Q: What is the target, and where does the antibody sit on it?

A: It is a DUF3240 domain-containing protein from Gammaproteobacteria. The antibody's variable domains face two acid-rich helical stretches and an adjoining loop. All structures and outcomes here come from a prediction model, not from measurements.

Q: Here is the target: MTKVLLVLITPPELEEPLIDWLLERDGISGFTGLPAYGHSREHGGYSLLEQVSGRQRRAIFLVQTEAESARSLLDALHTEMSGAGLHYWVMPLIESGRLD

And the starting antibody: VH: QVQLQQSDAELVKPGASVKISCKASGYTFKVYFIHWVKQKPEQGLEWIGYILPYNGLTKYNEKFKGKATLTADKSSSTAYMQLNSLTSEDSAVYFCKMSSAGYWGQGTTLTVSS VL: DIVMTQSQKFMSTSLGNRVSVTCKASQNIENYLAWFQQKPGQSPKTLIYSASRRFSGVPDRFTGSGSGTDFTLTINNVQSEDLAEYFCQQNYEPPFTFGGGTKLEIK

Backbone model:
């Protein structure tokens, strides 16, 4: 079973809906959220302040899961939230664990 | 089972407004975008916009800004599209659909006639 | 706006044949493309999303391929119920534009 890190990068307006959406999914034990900034060569979605600064406010969700589950989540996101500014990466995990 | 049930066909006069409803069932309404699509005979399909019922977030095709207004009522699981200042060019079948590539409503035929 | 072009407005085929419906985007849209089927008198149905993924309940004789700008919907072993119009739509960026459609007729 291959463990991966699914990284979801979202505009702030989608942060809360995406949390609720993720919590409805079977096979997710949890995820971690981070505030972030993004930079893009495509400026079409920038506010005036963002156009001046070159930074877009983002939220990042780190979802550790199995590769099959990540594929299933991405298929659902692609049909359900496509075109709303949600981006993703899938990264292999060499090792993960708890220190307790 | 996911189902989107739209309101009945409308016959209206030029200059009027109409509000088309799209009632959803079989899924968690508030977390999925509702898209609206216009279909004219022989002219194909045009994307009007979407709404996220969770927070009212909308995006519109520029062609429909001022023409269409999208709203949603989470308590009734119903999305609405209001079309203003109707002309014969607005005569079409209008669809709601769940997500960008999901289930479609049955369509609502709008006829604008004097 | 991203222009989606389906160069064939009409296609004719016979039962059991293989047909391909093409769709071209005016810019790179990665795999953010869906295919829809609309039978006469019905609302559209989703066939393919993410360029190549079949929607729930869609027979495996429907396959999608391509990425970037050039996309193909392939129908193997055409059945009489496949008489329909087929549309592509990009969902890469708003406005989410549709192709002009391809009507499939069965001889």

How are residues named?

A: Numbering is sequential along each chain. HC and LC mark the antibody's heavy and light chains, and unmarked residues belong to the target.

Q: What does serine in place of HC Phe29, which has no steady target contact, do?

A: Predicted affinity is higher, and this mutant becomes the working design. The serine hydrogen-bonds to Glu24, as does the HC Lys30 backbone, while HC Thr28 releases Glu24 and HC Lys30 loses its salt bridge to Asp20. A small hydroxyl-bearing side chain probably suits this acidic edge.

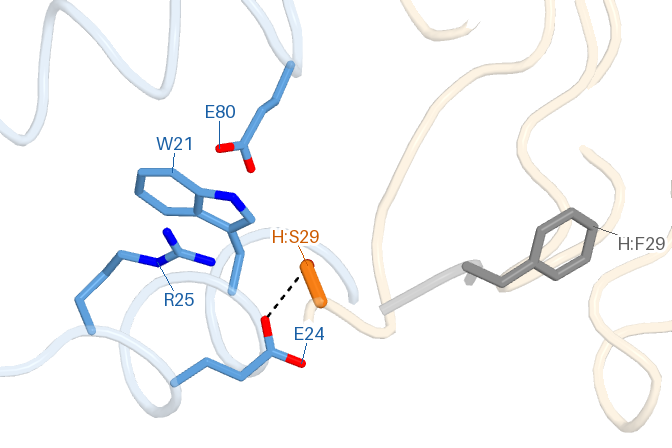
Serine (orange) in place of HC Phe29 (gray), with the old binder laid onto the new pose near target Trp21, Glu24 and Arg25 (blue). Throughout, dashed lines are the polar contacts of just the one model drawn; a bond that most other predictions lack is treated as absent in the text.

Q: HC Lys30 bonds to Glu24 through its backbone, and HC Val31 rests on Pro17 and Trp21. What about arginine in place of the lysine, with glycine in place of the valine?

A: Predicted binding is weaker, so neither stays. The pose shifts and both new residues only graze the target. Lost nonpolar packing may contribute, but the edits cannot be separated.

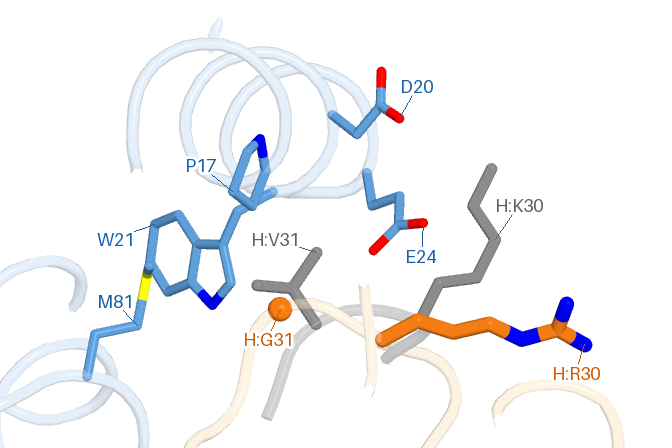
Arginine at HC 30 and glycine at HC 31, near Pro17, Trp21 and Glu24.

Q: And tyrosine in place of HC Phe33, which lies against Leu14, Met81 and Ala84?

A: It ranks worse and is dropped. The ring keeps those partners and new bonds form to Glu80, but HC Asn55 loses its bond to the Glu13 backbone. The added hydroxyl may fit poorly in this nonpolar patch.

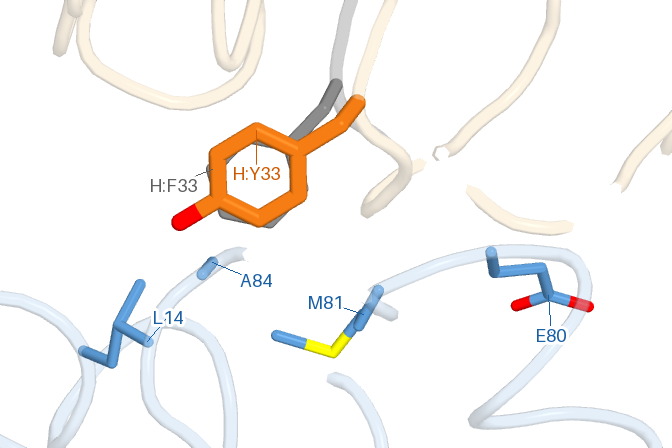
Tyrosine at HC 33, with Leu14, Glu80, Met81 and Ala84.

Q: HC Leu52 packs against Pro17. How does arginine fare in its place?

A: Predicted affinity is far lower, so leucine stays. The model cannot place the antibody with confidence. A long, charged side chain is plausibly a poor partner for the proline ring.

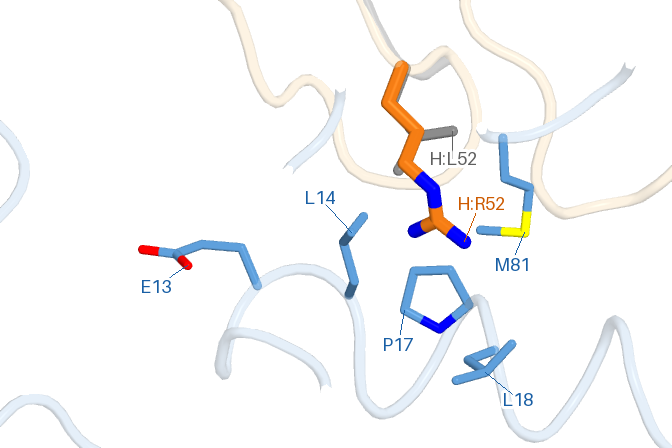
Arginine at HC 52, laid onto the earlier design's pose near Leu14 and Pro17.

Q: Suppose threonine goes in place of HC Val31, on Pro17 and Trp21, and asparagine in place of HC Ser99, which touches Glu80 and bonds to the Thr79 backbone?

A: The mutant ranks about the same and is not adopted. Threonine keeps Pro17 but loses Trp21, and asparagine keeps Glu80 but loses the Thr79 bond. The pair could be hiding opposing effects.

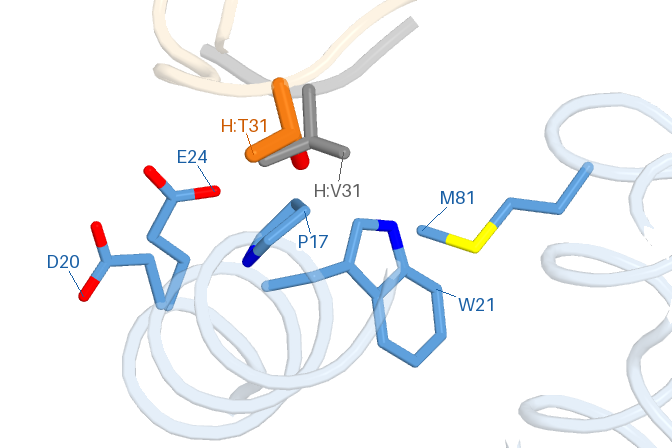
Threonine at HC 31, near Pro17 and Trp21.

Q: What about aspartate in place of HC Tyr50, which just brushes Gly83 and Ala84?

A: Predicted binding is essentially unchanged, and the working design stands. Aspartate finds no steady partner, suggesting this position contributes little.

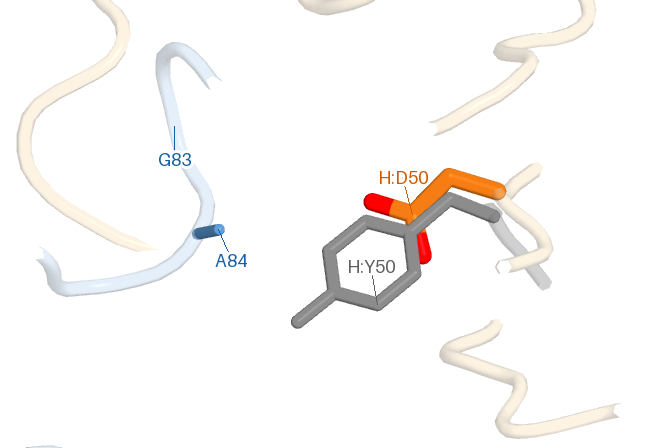
Aspartate at HC 50, with Gly83 and Ala84.

Q: HC Ser100 hydrogen-bonds to Ser82. What happens with glycine in its place?

A: Predicted affinity holds level, and serine is retained. Glycine bonds to Ser82 through its backbone, which may make the side chain dispensable.

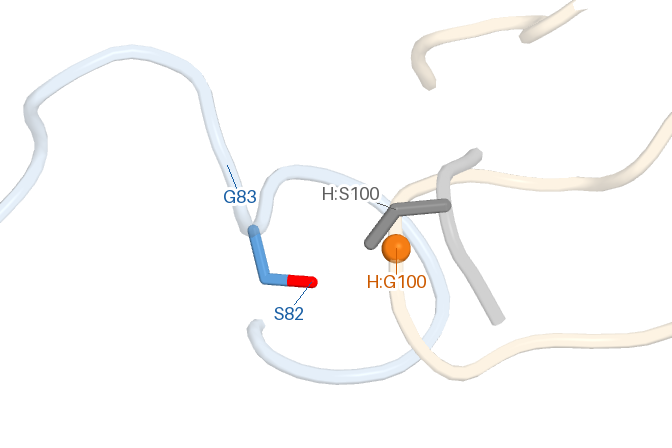
Glycine at HC 100, beside Ser82 and Gly83.

Q: And glutamate in place of HC Leu52, the residue on Pro17?

A: By the model, this mutant is much less likely to bind, and it is discarded. Again no reliable pose emerges. With both charges faring badly, the position probably needs a nonpolar side chain.

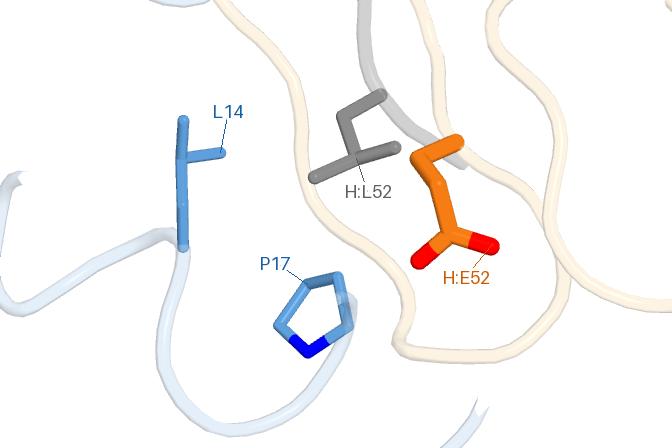
Glutamate at HC 52, near Leu14 and Pro17.

Q: What does asparagine in place of HC Ser99 do alone, given serine's contacts with Thr79 and Glu80?

A: It is predicted to improve binding and joins the working design. Asparagine lies against Glu80, HC Ala101 gains a backbone bond with Thr79, and HC Lys30 regains its salt bridge to Asp20. The benefit may come from how the loops settle. It also suggests that threonine at HC 31 cancels this gain in the paired mutant.

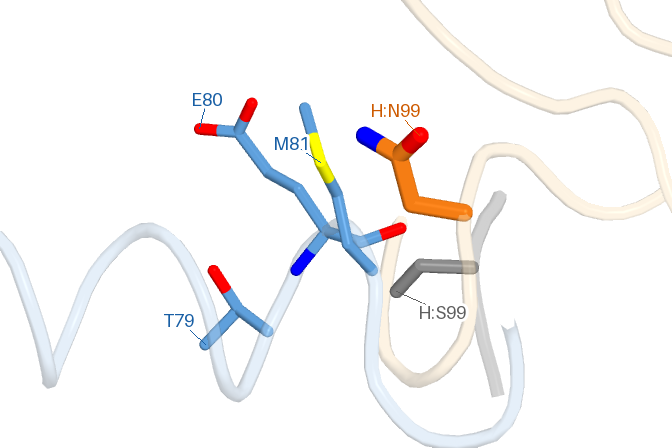
Asparagine at HC 99, with Thr79, Glu80 and Met81.

Q: HC Ser29 bonds to Glu24, and HC Asn99 touches Glu80. What of phenylalanine in place of the serine, plus glycine in place of the asparagine?

A: Predicted binding is far weaker, so both are rejected. Phenylalanine makes no lasting contact, and glycine hardly reaches Thr79 or Glu80. Both positions lose a side-chain interaction, so either could be responsible.

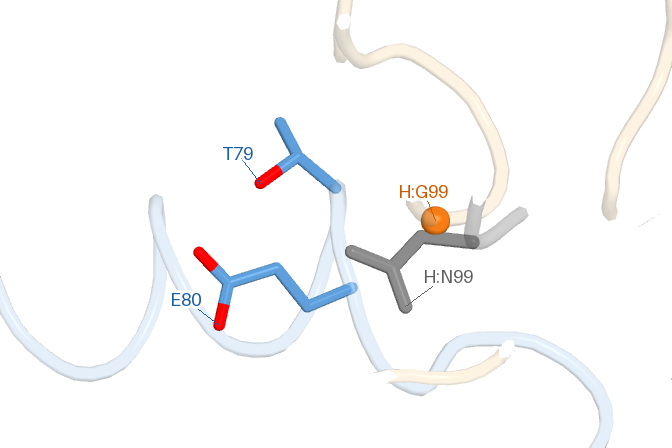
Glycine at HC 99, near Thr79 and Glu80.

Q: How about serine in place of LC Tyr92, which has no steady contact, with arginine in place of LC Phe96, which rests on Gly83?

A: The ranking hardly moves, and neither is kept. Serine also stays clear of the target, while arginine bonds to the Ser82 backbone, perhaps compensating for the lost ring contact.

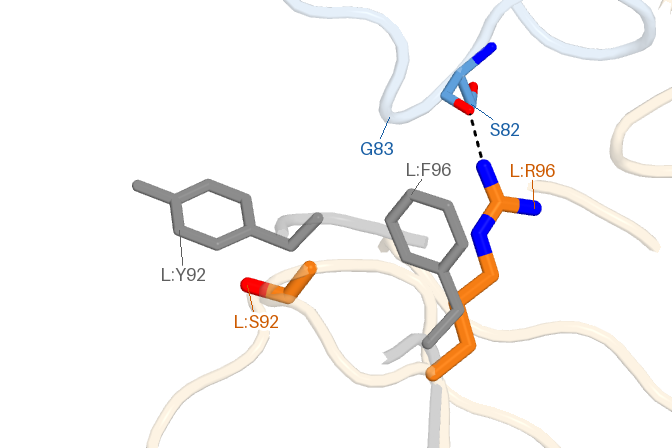
Serine at LC 92 and arginine at LC 96, with Ser82 and Gly83.

Q: And aspartate in place of LC Glu93, also without a steady contact?

A: Predicted affinity is about the same, so glutamate remains. Aspartate keeps the charge and likewise engages nothing.

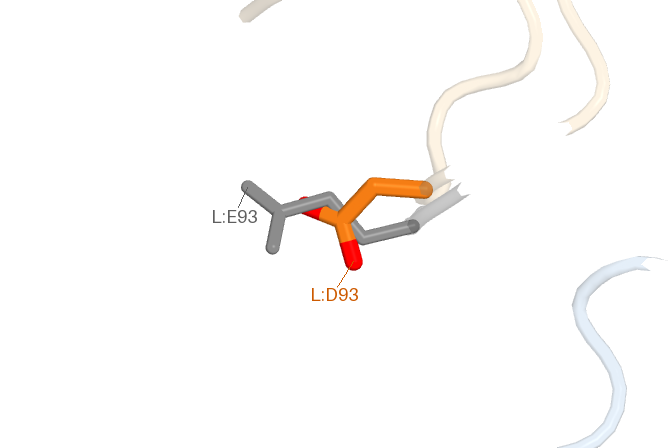
Aspartate at LC 93, with no target residue close enough to draw.

Q: HC Tyr54 covers Glu16, Pro17 and Asp20 and hydrogen-bonds to Asp20. What follows from arginine in its place, together with valine in place of LC Phe96, on Gly83?

A: The pair is predicted to impair binding and is set aside. Arginine keeps Pro17 and forms a salt bridge with Asp20, but HC Lys30 loses its own, and valine loses Gly83. Reduced aromatic packing is a plausible cause, though neither edit is isolated.

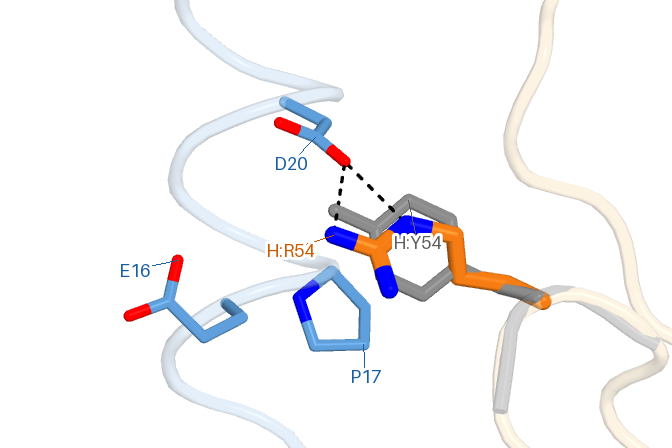
Arginine at HC 54, with Glu16, Pro17 and Asp20.

Q: What about isoleucine in place of HC Ser29, the partner of Glu24?

A: It ranks far worse, and serine stays. Isoleucine only skims Trp21, Glu24 and Arg25, while the HC Lys30 salt bridge and HC Ala101 backbone bond disappear. Like phenylalanine, it is bulky and cannot donate a side-chain hydrogen bond, which likely explains the preference for serine.

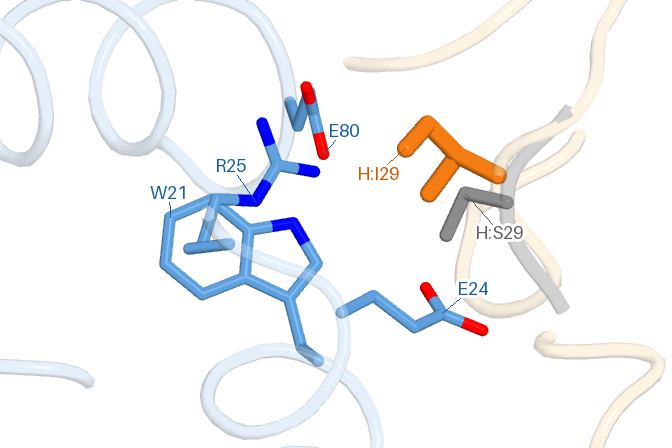
Isoleucine at HC 29, near Trp21, Glu24 and Arg25.

Q: HC Ala101 has its backbone bond with Thr79, and LC Arg53 leans on Asp75 and forms a salt bridge with it. What of valine in place of the alanine and lysine in place of the arginine?

A: Predicted binding is stronger, and both enter the working design. Valine keeps the bond and adds packing on Thr79, lysine keeps the salt bridge, and HC Ser100 gains a bond to the Glu80 backbone. A snugger fit may help, but neither edit can be credited alone.

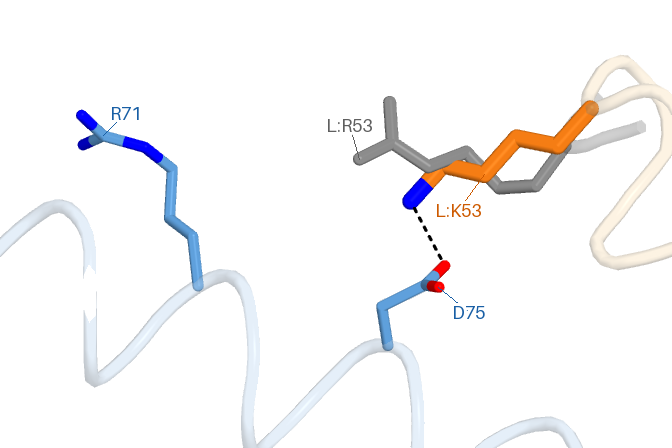
Lysine at LC 53, with Arg71 and Asp75.

Q: And histidine in place of LC Tyr49, which touches Asp75 and Thr79 and hydrogen-bonds to Asp75?

A: Predicted affinity barely changes, so tyrosine stays. Histidine keeps only Thr79, suggesting the Asp75 contact adds little here.

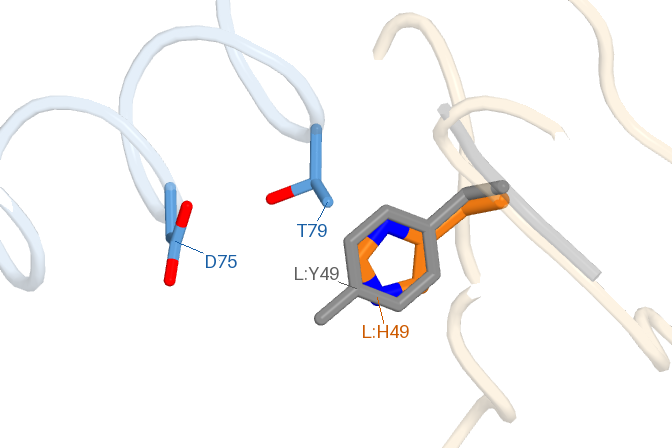
Histidine at LC 49, with Asp75 and Thr79.

Q: Which design comes out best?

A: The one carrying HC Ser29, HC Asn99, HC Val101 and LC Lys53. It ranks far better than the start, with a confidently predicted interface. Its sequence is: VH: QVQLQQSDAELVKPGASVKISCKASGYTSKVYFIHWVKQKPEQGLEWIGYILPYNGLTKYNEKFKGKATLTADKSSSTAYMQLNSLTSEDSAVYFCKMNSVGYWGQGTTLTVSS VL: DIVMTQSQKFMSTSLGNRVSVTCKASQNIENYLAWFQQKPGQSPKTLIYSASKRFSGVPDRFTGSGSGTDFTLTINNVQSEDLAEYFCQQNYEPPFTFGGGTKLEIK

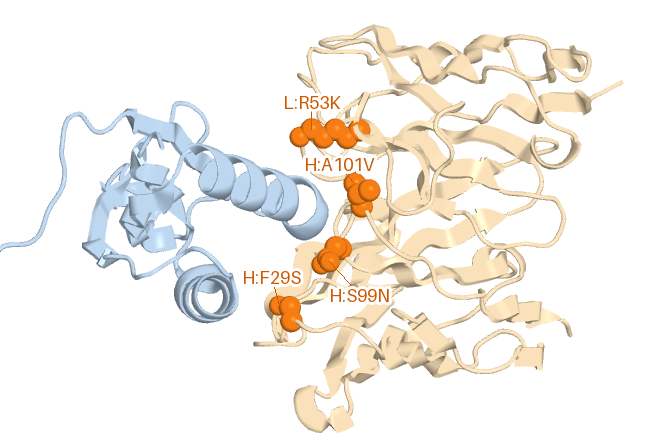
The final complex, with the target pale blue, the binder pale orange and the changed side chains as orange spheres.

Q: So what does this target want from a binder?

A: The predictions favor nonpolar cover for its nonpolar patches: HC Leu52 on Pro17, HC Phe33 on Met81 and Ala84, and probably HC Val31 on Pro17 and Trp21. Its acids take polar partners, with HC Ser29 at Glu24 and HC Asn99 at Glu80. The best design also sets HC Lys30 and HC Tyr54 at Asp20, LC Lys53 at Asp75 and HC Val101 against Thr79, though their edits come only in pairs. HC 50, HC 100, LC 49 and LC 93 tolerate the replacements tried. The predictions argue against charge at HC 52, bulky nonpolar side chains at HC 29 and an added hydroxyl at HC 33.